An antibody fragment against a staphylococcal helix-turn-helix protein

A helical arginine stands at the centre of the site considered here, offering a positively charged tip for salt bridges and a hydrocarbon stem for packing. It belongs to the target, a helix-turn-helix domain-containing protein from Staphylococcus, and the binder is an antibody Fv. All structures and changes in binding are computed by a model, not measured.

Target sequence: MQDMQITMRAARVNAGLTQEKASKMLGINADTLSRYEKDNSRIPRNIIAEIPKVYFIDSDNIFFGKETEFFRNLSKENTEENIET

Starting design: VH: EVQLVESGGGLVQPGGSLRLSCAASGFTFSSDWMNWVRQAPGKGLEWVGEILSKKHIYTTHYAESVKGRFTISRDDSKNSLYLQMNSLKTEDTAVYYCAREGPPSGYGGFDTRTIDPWGQGTTVTVSS VL: DIVMTQTPLSLSVTPGQPASISCKSSQSLQSGSGLHFGNWVLQKPGQSPQRLIYEISKRDSGVPDRFSGSGSGTDFTLKISRVEAEDVGVYYCMQNVPNLTFGQGTKLEIK

Binder residues are marked HC (heavy chain) or LC (light chain), and unmarked residues are the target's. Numbering is sequential along each chain and follows no antibody scheme.

At the start, Arg45 forms salt bridges with HC Glu50 and HC Glu101, while HC Trp33, HC Phe110 and LC Phe37 pack around it. The first light-chain loop meets Asn46, Glu50 and Lys53 of the target, and the second heavy-chain loop reaches Asp60 and Phe64. Each variant is made from the running best, initially this design, and compared with it.

HC Glu101Asp/LC Phe37Asn shortens one acidic partner of Arg45 and removes a ring that lies against Arg45 and Asn46. The pair is predicted to diminish binding and is dropped. The model cannot place this variant reliably, so its contacts are unknown, though either mutation could loosen the enclosure around the arginine.

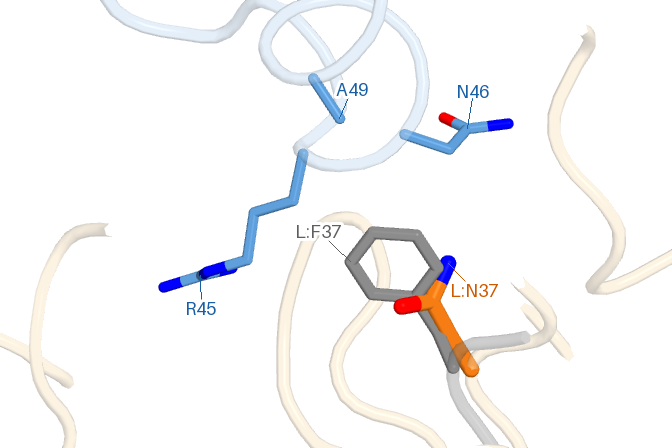
LC Phe37Asn is laid onto the earlier pose, with the old side chain gray, the new one orange, and target residues Arg45, Asn46 and Ala49 blue. Throughout, dashed lines are the polar contacts of just the one model drawn; a bond that most other predictions lack is treated as absent in the text.

HC Phe110Leu replaces a ring resting on Arg45, Ile48 and Ala49. It scores about level with the starting design, which stays. The leucine finds no lasting contact, while HC Lys55 gains a backbone hydrogen bond with Gln5. The ring appears to be dispensable.

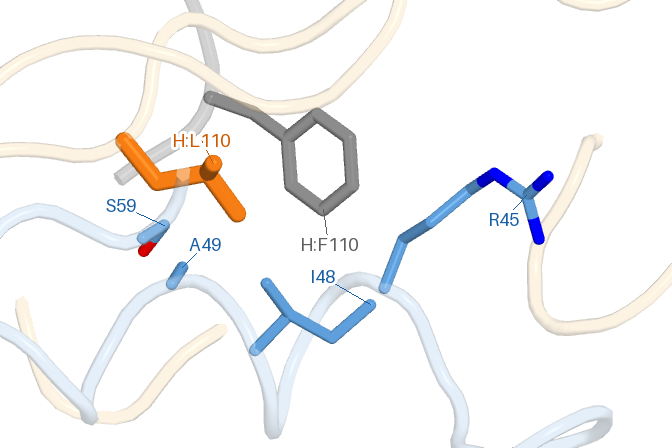
HC Phe110Leu is shown with target residues Arg45, Ile48, Ala49 and Ser59.

LC Gly32Ser adds a small side chain in the first light-chain loop, where glycine makes a backbone hydrogen bond to the target's Glu50. The mutation is predicted to boost binding and enters the running best. Serine hydrogen-bonds to the backbone of Met25 and touches Leu26, and HC Gly106 gains hydrogen bonds with Ser59, although LC Ser33 loses some contact. A hydroxyl probably helps by supplying a polar anchor at this edge of the site.

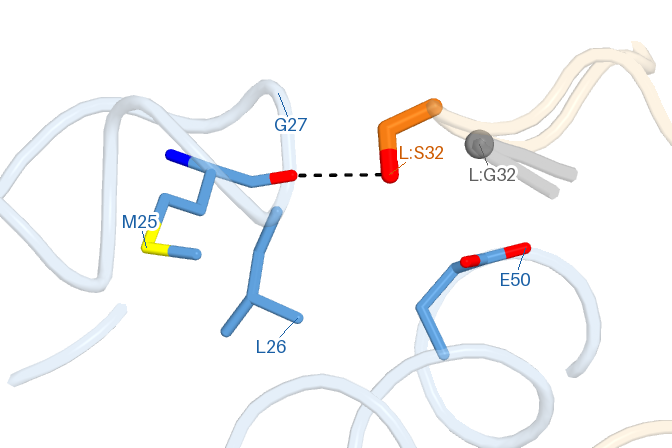
LC Gly32Ser is shown with target residues Met25, Leu26, Gly27 and Glu50.

HC Leu52Glu puts a charge in the second heavy-chain loop, where leucine now lies against Phe64. This variant is a poorer predicted binder and is set aside. The glutamate has no stable partner, and HC Phe110 loses Ala49. A carboxylate is presumably ill suited to such a nonpolar spot.

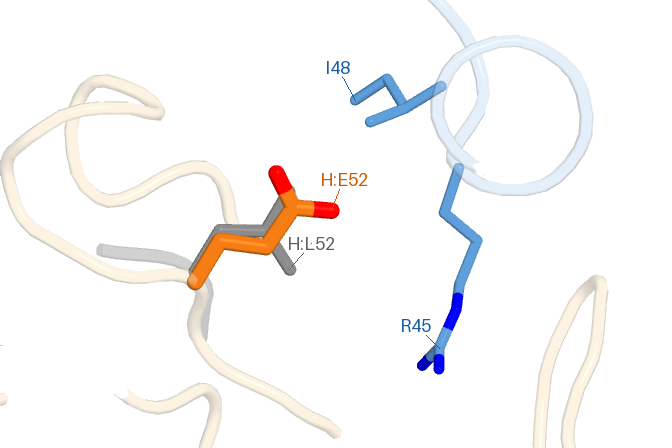
HC Leu52Glu appears near target residues Arg45 and Ile48, with the old binder laid onto the new pose.

LC Val97Ile enlarges a residue of the third light-chain loop that touches Pro44 and Asn46 and bonds to Arg45 backbone to backbone. It scores below the running best, so valine remains. Isoleucine keeps the bond and the Asn46 contact but loses Pro44, and LC Ser32 leaves Leu26. Its longer branched shape may seat the light chain less well.

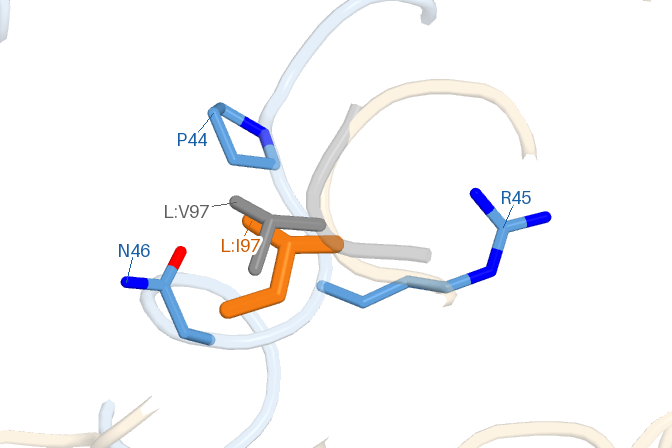
LC Val97Ile is shown with target residues Pro44, Arg45 and Asn46.

HC His56Tyr/LC Gln30Asn changes a histidine lying on Phe64 and a glutamine with a backbone hydrogen bond to Asn46. The variant is expected to be a weaker binder and is not kept. Both new residues preserve those contacts, so the local picture does not explain the result. Farther away, HC Gly106 loses its backbone-to-backbone bond with Ser59.

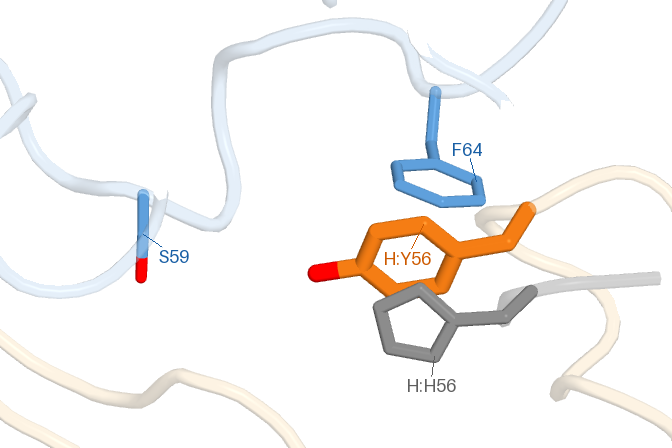
HC His56Tyr is shown with target residues Ser59 and Phe64.

HC Glu50Trp/HC Phe110Glu replaces a salt-bridge partner of Arg45 with a bulky ring, and the ring on Arg45, Ile48 and Ala49 with an acid. By the model, this variant is less likely to bind, and it is discarded. The tryptophan only grazes Ser41, the glutamate holds nothing consistently, and hydrogen bonds to Ser59 and Met25 disappear. The missing salt bridge is a plausible cause, but the two effects cannot be separated.

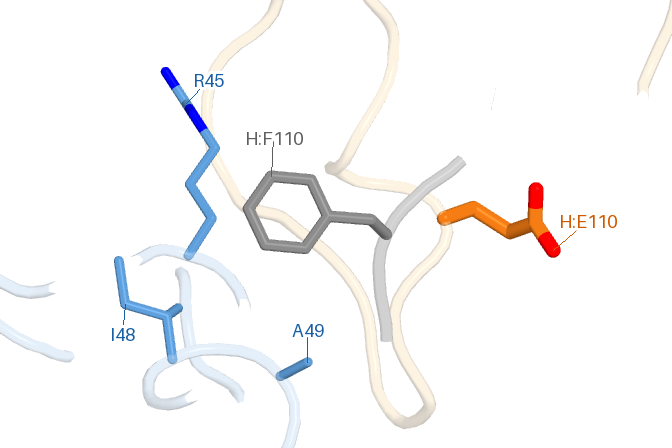
HC Phe110Glu is shown with target residues Arg45, Ile48 and Ala49.

LC Ser32Thr/LC Pro98Leu alters the serine at Met25 and Leu26 and a proline whose backbone bonds to Arg45. Predicted binding is essentially unchanged, and the running best stands. Threonine turns to the target's Glu50, packing and hydrogen-bonding there, while leucine meets Arg42 and LC Asn96 lets go of Arg45. Gains and losses may cancel, which suggests that the Met25 bond is replaceable.

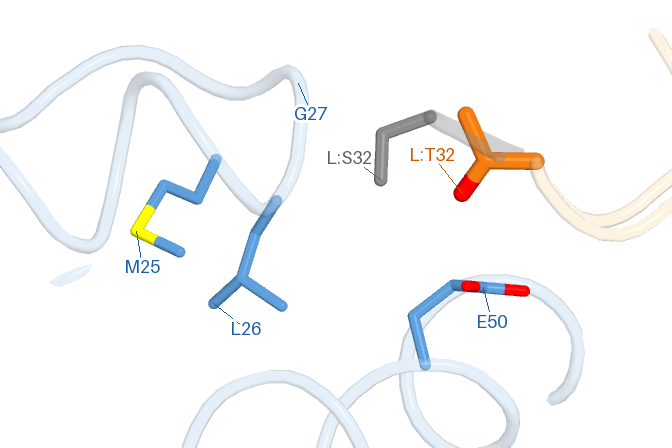
LC Ser32Thr is shown with target residues Met25, Leu26, Gly27 and Glu50.

HC His56Tyr/LC Phe37Gln changes the histidine on Phe64 together with the ring on Arg45 and Asn46. It scores far below the running best and is dropped. The binder shifts, with tyrosine touching Ile48 and Phe64, glutamine making no persistent contact, and HC Gly106 parting from Ser59. Both variants with an amide at LC position 37 fare poorly, hinting that the ring matters, though neither tests it alone.

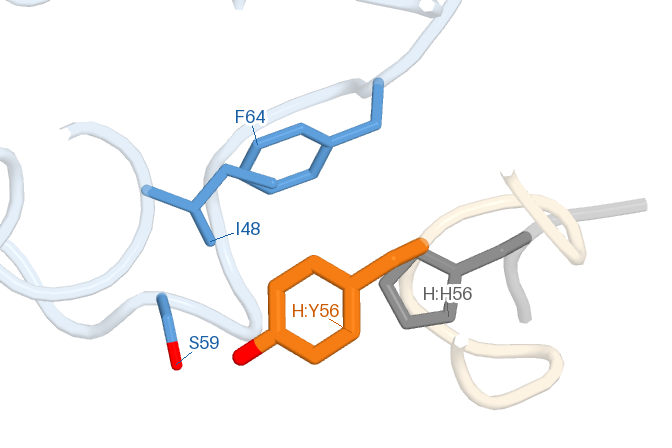
HC His56Tyr is shown with target residues Ile48, Ser59 and Phe64.

HC Ser53Thr/LC Ser32Gly modifies a residue with no regular target contact and removes the side chain that meets Met25 and Leu26. The combination is predicted to diminish binding, and both serines stay. Threonine also remains out of contact, while glycine returns to its backbone bond with the target's Glu50. The result fits the earlier benefit of a hydroxyl at LC position 32.

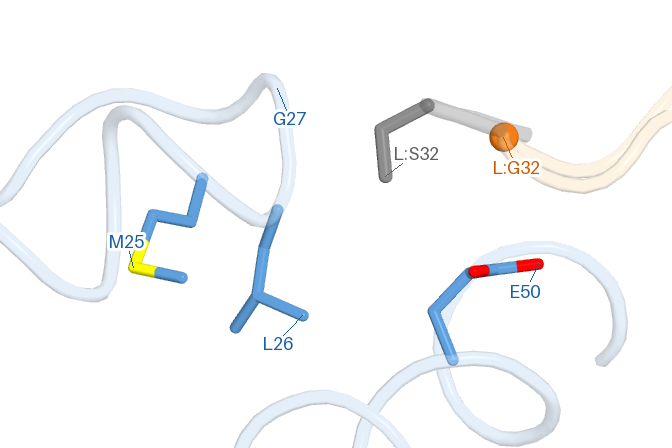
LC Ser32Gly is shown with target residues Met25, Leu26, Gly27 and Glu50.

HC Phe110Leu/LC Val97Trp takes the ring away from Arg45, Ile48 and Ala49 and puts a larger one where valine meets Pro44, Arg45 and Asn46. This is a better predicted binder and becomes the running best. The pose moves: leucine reaches Pro52 and Ile57, while tryptophan lies against Asn46 with a backbone bond to Arg45. HC Trp33 gains Ile48, and HC Lys55 switches its salt bridge from Asp60 to Asp3. Since the leucine alone was neutral earlier, the gain probably depends on the tryptophan or on the pairing.

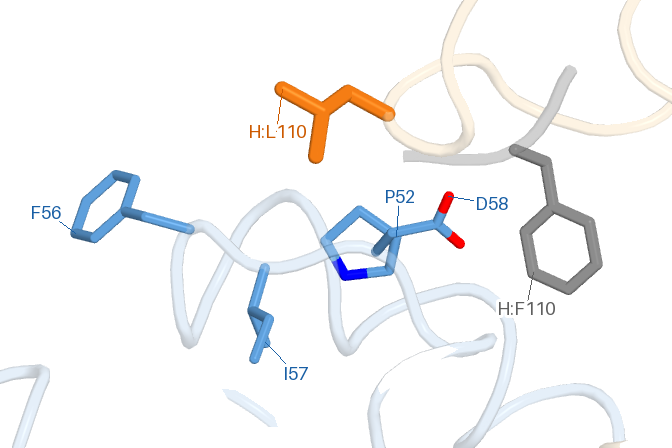
HC Phe110Leu appears with target residues Pro52, Phe56, Ile57 and Asp58, with the old binder laid onto the new pose.

HC His56Ala/LC Ser33Asn trims a histidine that now touches Ile48, Ser59 and Phe64 and hydrogen-bonds to Ser59 and Asp60. It also enlarges a serine bonded to the target's Glu50 and Lys53. The variant is much less likely to bind, by the model, and is rejected. No dependable pose emerges. Alanine cannot supply histidine's mixture of packing and polar bonds, a likely cost, although the asparagine may contribute.

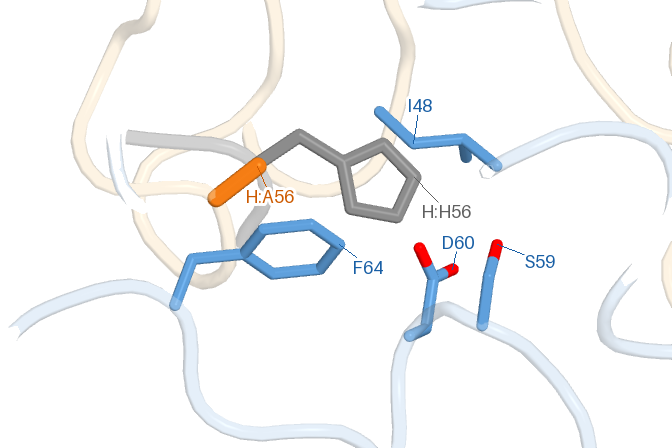
HC His56Ala is shown with target residues Ile48, Ser59, Asp60 and Phe64.

LC Trp97Ile exchanges only the tryptophan at Arg45 and Asn46. The result is expected to be a far weaker binder, so tryptophan is retained. Isoleucine contacts the same two residues, but the pose shifts and HC His56 loses Ile48 and its bond to the Ser59 backbone. The large ring thus seems to support an orientation that benefits the heavy chain too.

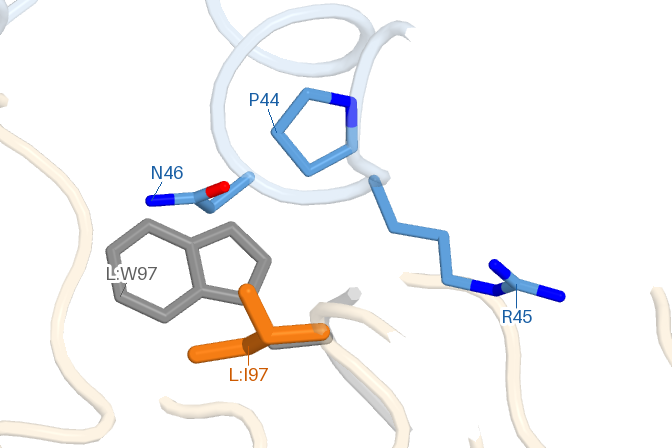
LC Trp97Ile appears with target residues Pro44, Arg45 and Asn46, with the old binder laid onto the new pose.

HC Gly109Lys/LC Trp97Asn replaces the same tryptophan and a glycine of the third heavy-chain loop whose backbone bonds to Asp58. It scores below the running best and is not adopted. Lysine finds no settled partner, and asparagine touches Asn46 without the bond to Arg45. HC His56 again loses hydrogen bonds, consistent with a positioning role for tryptophan, though losing the flexible glycine could also matter.

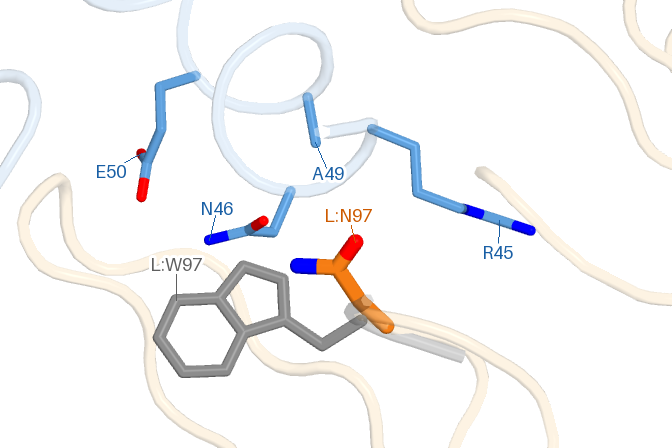
LC Trp97Asn is shown with target residues Arg45, Asn46, Ala49 and Glu50.

HC Ile57Gly/LC Pro98Ser removes a side chain resting on Ser41 and Phe64 and replaces a proline that now only brushes Arg45 and Asn46. The pair is predicted to boost binding and is carried forward. Glycine scarcely reaches Phe64, but serine makes a backbone hydrogen bond to Arg45. HC Asn35 also bonds to the arginine and HC Thr59 meets Ser41, while HC His56 gives up some hydrogen bonds. Freer loops may settle better around Arg45, though neither mutation can be credited alone.

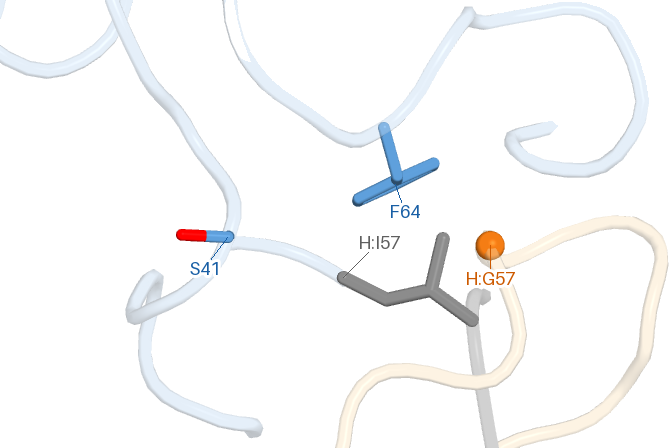
HC Ile57Gly is shown with target residues Ser41 and Phe64.

This variant is the overall best and a far better predicted binder than the start, with a confidently modelled interface. It carries HC Ile57Gly/HC Phe110Leu/LC Gly32Ser/LC Val97Trp/LC Pro98Ser.

Final design: VH: EVQLVESGGGLVQPGGSLRLSCAASGFTFSSDWMNWVRQAPGKGLEWVGEILSKKHGYTTHYAESVKGRFTISRDDSKNSLYLQMNSLKTEDTAVYYCAREGPPSGYGGLDTRTIDPWGQGTTVTVSS VL: DIVMTQTPLSLSVTPGQPASISCKSSQSLQSSSGLHFGNWVLQKPGQSPQRLIYEISKRDSGVPDRFSGSGSGTDFTLKISRVEAEDVGVYYCMQNWSNLTFGQGTKLEIK

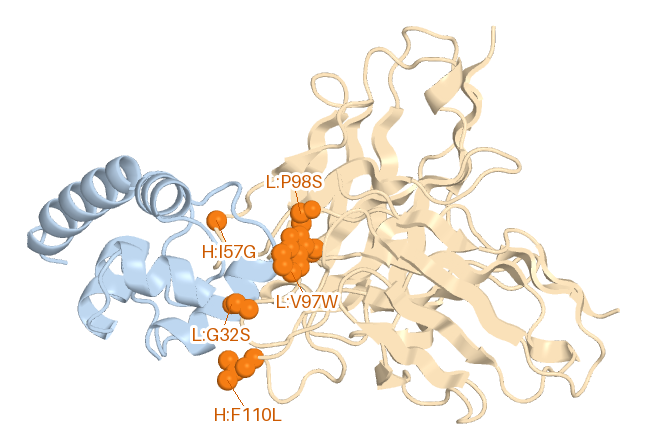
The whole final complex shows the target in pale blue and the binder in pale orange, with side chains that differ from the start as orange spheres.

The predictions favor a binder that encloses Arg45, with acids at HC positions 50 and 101, hydrogen bonds from HC Asn35 and LC Ser98, and packing from HC Trp33 and LC Leu100. Beside Asn46 they favor aromatic rings, most clearly tryptophan at LC 97 and probably phenylalanine at LC 37. At the edges, they favor a small hydroxyl side chain at LC 32, within reach of Met25 or the target's Glu50, and apparently histidine at HC 56, against Ser59 and Phe64. Leucine is acceptable at HC 110, and glycine at HC 57 with serine at LC 98 is favored as a pair.

Single mutations argue against an acid at HC 52 and isoleucine at LC 97. Paired mutations add less certain warnings against shortening or removing the acids around Arg45, putting an amide at LC 37, and exchanging HC His56 for alanine or tyrosine.